# Mutating a minibinder against monooxygenase YcnE

The target was monooxygenase YcnE from *Saezia sanguinis*.

Target sequence: MTNQIIIVAALSVKPECKQEVLQFLKGLIEKSREETGNIQYNLHQSTTDANKLTFIEIWESQKAVDTHGQTPHFKAFEAFIKDKVDALSIELMQKII

Starting binder: MEEVRRKIAEVTEEADRLAEENPNISDEELERFLREKIKEYGITAEDLKKAFAYFGIKFEFKNAGAETAARILFNFFANGVIAGVRERQRRRRQ

This is the structural model for those sequences.
Amino acid sequence: MTNQIIIVAALSVKPECKQEVLQFLKGLIEKSREETGNIQYNLHQSTTDANKLTFIEIWESQKAVDTHGQTPHFKAFEAFIKDKVDALSIELMQKII
Amino acid sequence: MEEVRRKIAEVTEEADRLAEENPNISDEELERFLREKIKEYGITAEDLKKAFAYFGIKFEFKNAGAETAARILFNFFANGVIAGVRERQRRRRQ
Repeated sequence: MTNQIIIVAALSVKPECKQEVLQFLKGLIEKSREETGNIQYNLHQSTTDANKLTFIEIWESQKAVDTHGQTPHFKAFEAFIKDKVDALSIELMQKII
Repeated sequence: MEEVRRKIAEVTEEADRLAEENPNISDEELERFLREKIKEYGITAEDLKKAFAYFGIKFEFKNAGAETAARILFNFFANGVIAGVRERQRRRRQ
């Protein structure tokens, strides 16, 4: 088992907000990938629900995850997304194989 | 749930007043203020989760642990309150 943390974060985006959300998330992704402890930061769309968008992230450590949560670009995302989604699901995992 | 909503409304109003009295207050200072007020009012992470659900946002945490879940819920709450404060400040300047 490594110290790496995998995050799967799913957003159920309101349909009328999807395009503005995608545009905003491009900036979030770019800045998150620049963070020292970020290994991967990718956005995916569900094959059965076009309004369900899922981040799959890999971070070097829990400390890197904590640092990410305090960045200006992540705080801006939290403020922006509040009224644009119906649900958020967050799961943290560690790679074992 | 009515008591939790009242507490949240009061905390939000206090943040507004603080920003009105201190126009140059930073987001970081507002966040610290909100963290203290959440503690003072006895608002728990579960209270925040229920309040979000009442206002139409469901949070689900899988294998995240209680501390991580609490941190995420507080951050969403605080940043939402701060965004509202900043929007009201902008409108007053126009």

All structures and binding changes were computed, not measured in the lab.

## 1. G80S

Binder Gly80, in helix 4, only grazed target Lys82. Predicted affinity for the G80S mutant stayed about the same. Serine packed against Lys82, apparently adding too little to matter, and the starting design remained the running best.

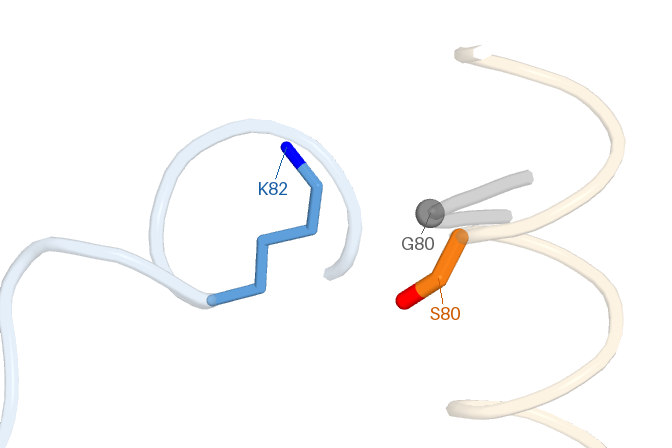
G80S beside target Lys82, with the old side chain gray, the new one orange and target residues blue. Throughout, dashed lines are the polar contacts of just the one model drawn; only those that persist from model to model count as bonds in the text.

## 2. R71Y

Binder Arg71, in helix 4, formed a salt bridge with target Asp66. Introduced into the running best, R71Y loosened predicted binding and was dropped. No reliable pose emerged, but tyrosine lacks the positive charge that complemented Asp66, a plausible cause.

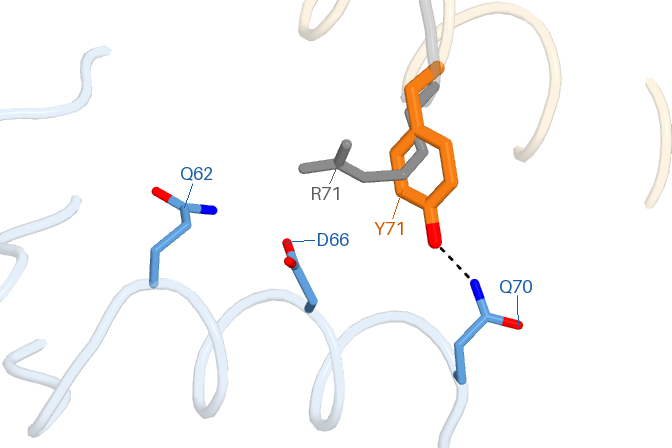
R71Y with target Gln62, Asp66 and Gln70.

## 3. F76I

Binder Phe76, in helix 4, rested against target Glu78, Ile81 and Leu88. After F76I, the modelled affinity was lower, so phenylalanine stayed. The mutant could not be placed with confidence. Isoleucine is also hydrophobic, but probably could not span the space between the target's helix and strand.

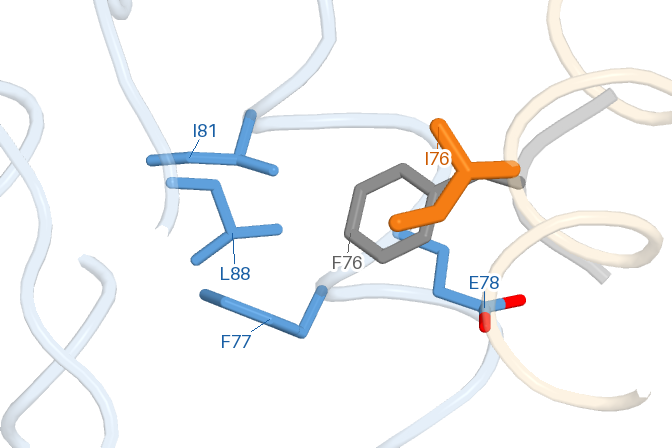
F76I with target Phe77, Glu78, Ile81 and Leu88.

## 4. A69Q

Binder Ala69, in helix 4, had no consistent contact with the target. The computed verdict on A69Q was inconsequential, and it was not kept. Glutamine found no steady partner either, which likely explained the result.

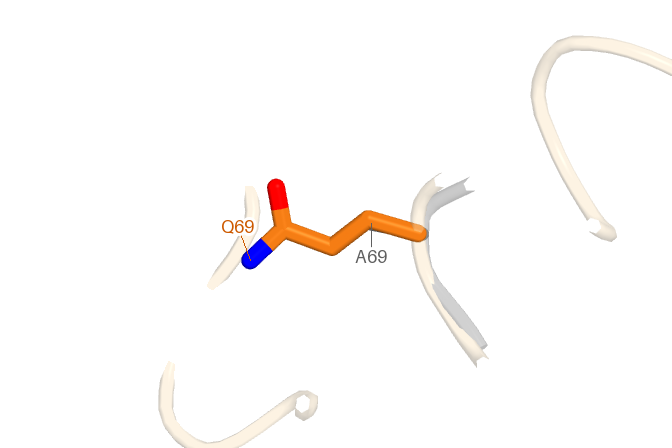
A69Q, with no target residue near enough to draw.

## 5. N63G+N75G+G80S

Binder Asn63, in a loop, hydrogen-bonded to target Glu91. In binder helix 4, Asn75 brushed target Gly69, Gln70 and Glu78, while Gly80 grazed target Lys82. Under N63G+N75G+G80S, predicted affinity rose sharply, and this mutant became the running best.

Gly63 lost the hydrogen bond and lightly touched target Leu92, Gly75 skimmed Glu78, and Ser80 packed against Lys82. The glycines may have eased backbone strain or crowding. G80S alone had been neutral, so the gain seemed to require at least one glycine, but no single mutation could be credited.

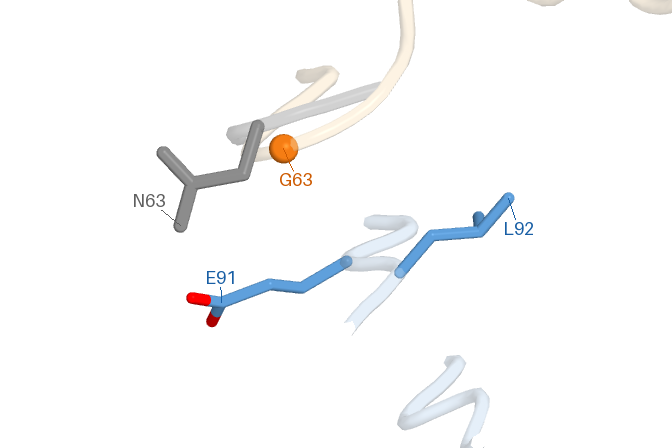
N63G with target Glu91 and Leu92.

## 6. F76W

Binder Phe76 now lay against target Phe77, Glu78, Ile81 and Leu88. The predicted effect of F76W was unfavorable, and it was discarded.

Tryptophan reached target Lys82 and Val85 but left Phe77. Binder Asn79 gained packing against Glu78, while binder Ser80 lost its packing against Lys82. The larger ring probably fitted the site less well and disturbed its neighbors.

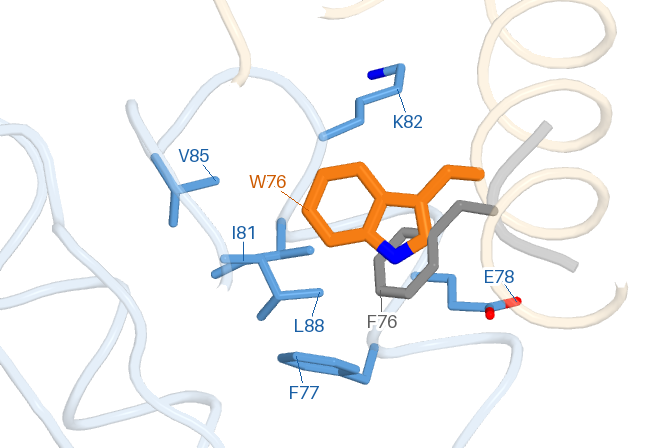
F76W with target Phe77, Glu78, Ile81, Lys82, Val85 and Leu88.

## 7. K62L

Binder Lys62, in the strand, made backbone hydrogen bonds with target Ile90 and Leu92 and lay against Glu91. Predicted affinity for the K62L mutant went down, so lysine stayed. Leucine kept the same contacts, which therefore did not explain the loss. A positive charge near acidic Glu91 may have helped even without a salt bridge.

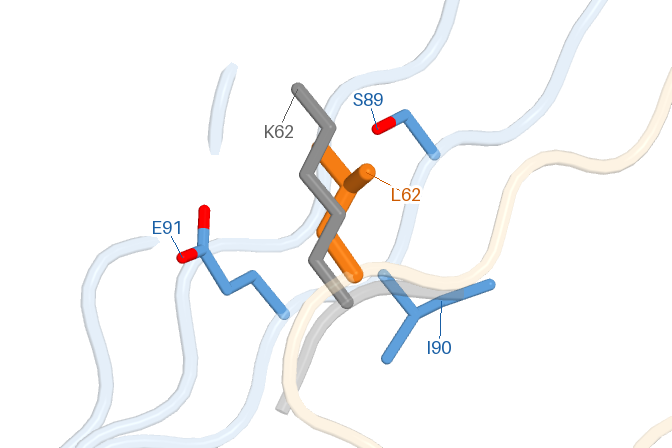
K62L with target Ser89, Ile90 and Glu91.

## 8. E31D+K58Y+F59Y

Binder Glu31, in helix 2, formed a salt bridge with target Lys75. In the binder strand, Lys58 made backbone hydrogen bonds with target Asp86 and Leu88 and touched Ala87, while Phe59 leaned on target Leu88. Built into the running best, E31D+K58Y+F59Y greatly loosened predicted binding, and none of the mutations was kept.

There was no dependable pose to interpret. Aspartate may have been too short for the salt bridge, Tyr58 removed a positive charge near Asp86, and Tyr59 may have buried a hydroxyl against Leu88. These possible costs could not be separated.

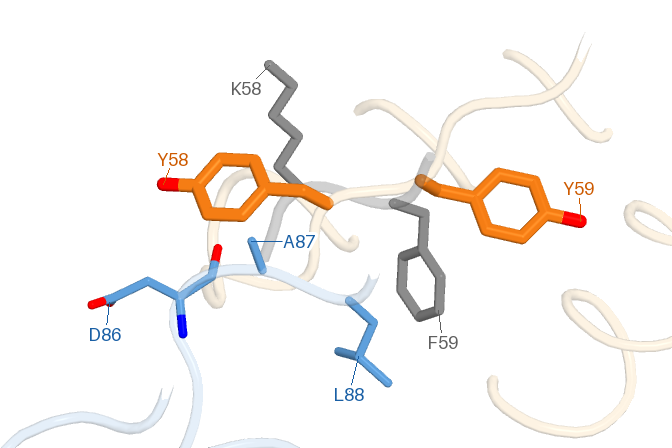
K58Y and F59Y laid onto the earlier design's pose, with target Asp86, Ala87 and Leu88.

## 9. A64L

Binder Ala64, in the loop after the strand, just reached target Leu92. After A64L, the expected affinity was about the same, and alanine stayed. Leucine did pack against Leu92, but the cost of accommodating a longer, more flexible side chain may have offset that contact.

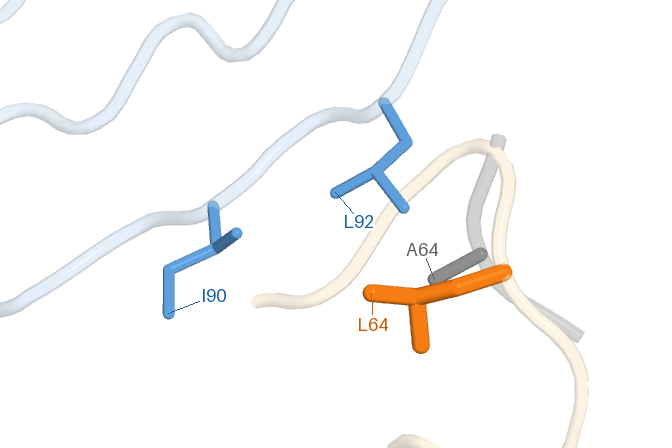
A64L with target Ile90 and Leu92.

## 10. K58R

Binder Lys58 paired through its backbone with target Asp86 and Leu88 and rested on Ala87. K58R was judged inconsequential for predicted binding and was not adopted. Arginine preserved both the charge and the contacts, which probably made the residues interchangeable here.

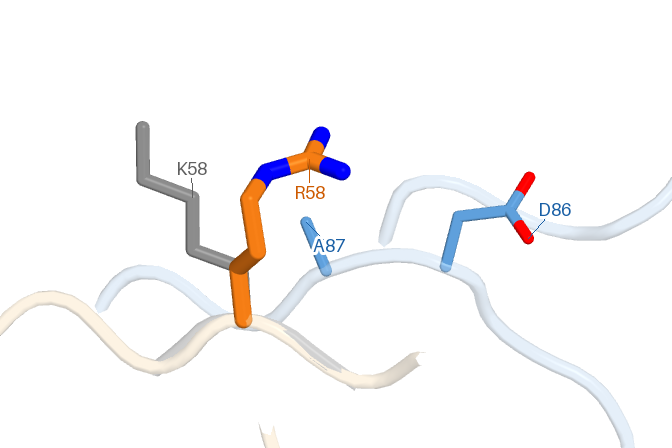
K58R with target Asp86 and Ala87.

## 11. I57V

Binder Ile57, in the loop before the strand, packed against target Lys82. Under I57V, computed affinity went up, and the mutation joined the running best. Valine made only glancing contacts with target Lys82, Val85, Asp86 and Leu88. These did not readily explain the gain, although the smaller residue may have let the adjacent strand settle better.

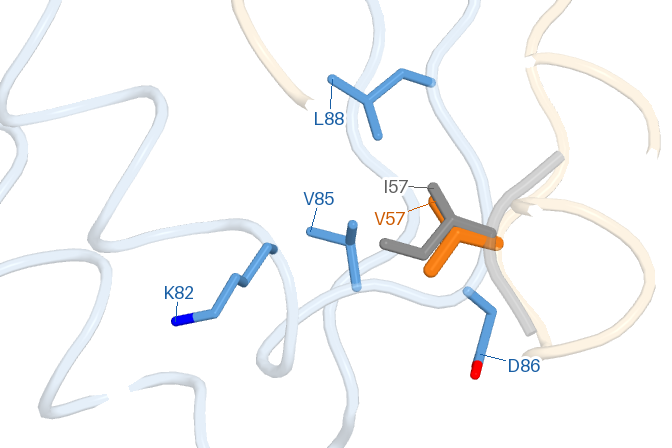
I57V with target Lys82, Val85, Asp86 and Leu88.

## 12. A64V

Binder Ala64 still made only marginal contact with target Leu92. The modelled effect of A64V was favorable, and it was carried forward.

Valine packed against Leu92, but so had leucine, without benefit. The compact, beta-branched shape may have supplied hydrophobic contact while steadying the loop. The comparison was imperfect, because leucine had been tried before I57V was present.

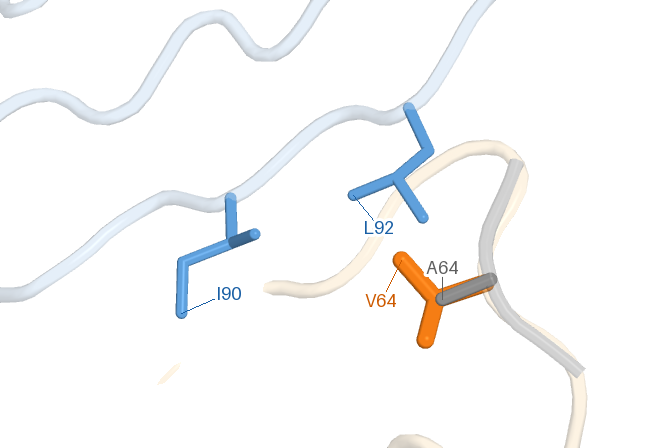
A64V with target Ile90 and Leu92.

## 13. E60Y

Binder Glu60, in mid-strand, shared backbone hydrogen bonds with target Leu88 and Ile90 and lay against Ser89. Predicted affinity for the E60Y mutant hardly moved, and glutamate stayed. Tyrosine kept those contacts and reached target Ala87, but binder Lys58 lost its own packing there, suggesting an even exchange.

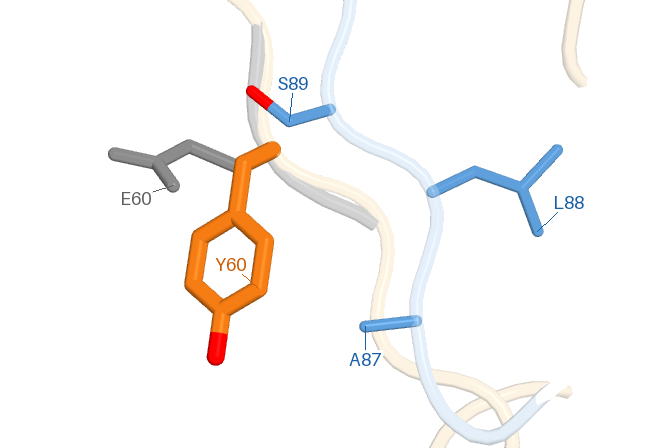
E60Y with target Ala87, Leu88 and Ser89.

## 14. N79Q

Binder Asn79, in helix 4, packed against target Lys75 and hydrogen-bonded to Glu78. Added to the running best, N79Q tightened predicted binding and was kept. Glutamine gave up the hydrogen bond but lay along target Lys75, Glu78 and Ala79. Its extra methylene probably let it cover more of the target helix, outweighing the lost bond.

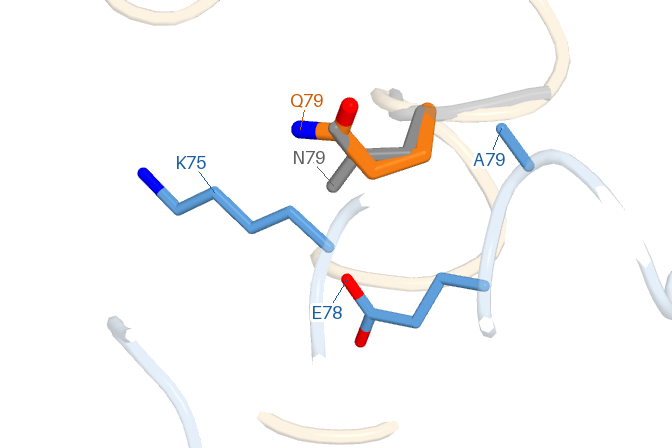
N79Q with target Lys75, Glu78 and Ala79.

## 15. V57L

Binder Val57 lightly touched target Lys82, Val85 and Asp86. After V57L, the computed affinity was essentially unchanged, so valine stayed. Leucine packed against target Lys82, Val85 and Ala87. Since it matched valine despite being as large as isoleucine, shape probably mattered more here than size alone.

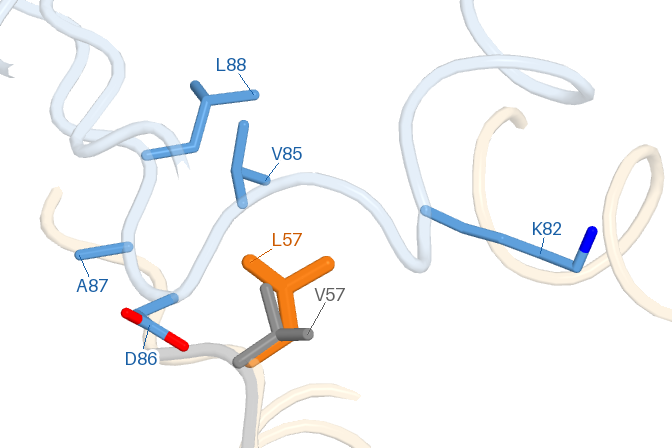
V57L with target Lys82, Val85, Asp86, Ala87 and Leu88.

## 16. F76I

In the running best, binder Phe76 still sat against target Phe77, Glu78, Ile81 and Leu88. The predicted verdict on F76I in this background was strongly detrimental, and it was rejected. Isoleucine retained packing only against Glu78. Losing the hydrophobic partners likely caused the drop, and the gains elsewhere had not made the ring dispensable.

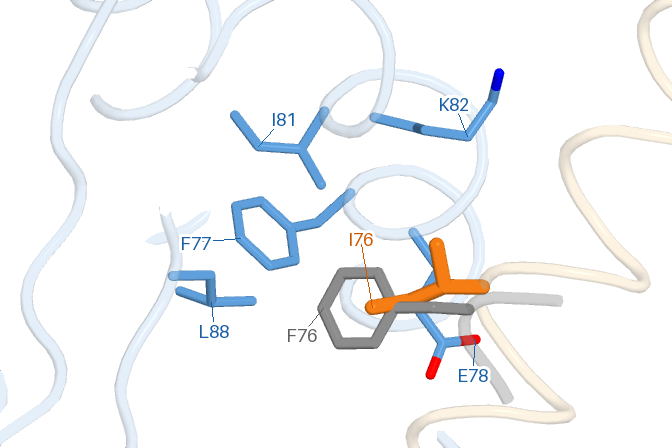
F76I with target Phe77, Glu78, Ile81, Lys82 and Leu88.

## The best design

The best design was mutant 14, carrying I57V+N63G+A64V+N75G+N79Q+G80S. Its predicted binding was far better than that of the starting design, and its interface was modelled with confidence.

Final binder: MEEVRRKIAEVTEEADRLAEENPNISDEELERFLREKIKEYGITAEDLKKAFAYFGVKFEFKGVGAETAARILFGFFAQSVIAGVRERQRRRRQ

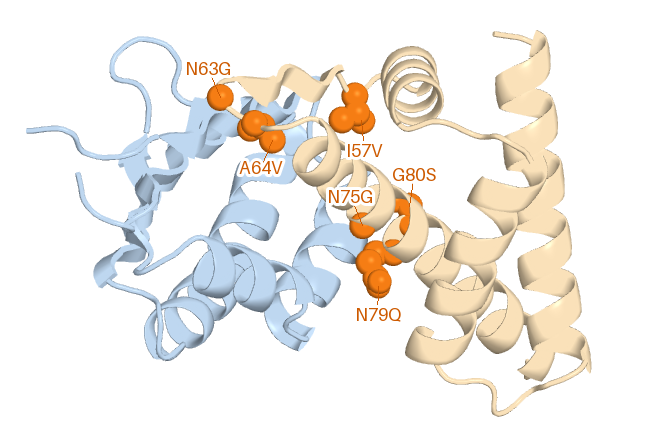
The final complex, with the target pale blue, the binder pale orange and side chains that differ from the start as orange spheres.

## What this target wants from a binder

The predictions favored a binder strand paired with target residues Asp86 to Leu92 through the backbones of binder positions 58, 60 and 62. Arginine was tolerated at 58 and tyrosine at 60, while lysine beat leucine at 62. Hydrophobic binder side chains covered the target strand: Phe59 met Leu88, Phe61 and Ile72 met Ile90, and the compact Val64 met Ile90 and Leu92.

Against the target helix, the clearest predicted preference was phenylalanine at binder position 76. Glutamine was favored at 79, and valine or leucine at 57. Binder Gly63, Gly75 and Ser80 were supported only as a set, and binder Glu31 kept its salt bridge with target Lys75.

The predictions argued against isoleucine or tryptophan at binder position 76, against K62L and against E31D+K58Y+F59Y as a combination. R71Y also hurt the starting design, although the Arg71 salt bridge was not among the final contacts. Added bulk alone was a poor guide, since Leu57, Tyr60 and Leu64 on the binder each made new packing contacts without improving predicted binding.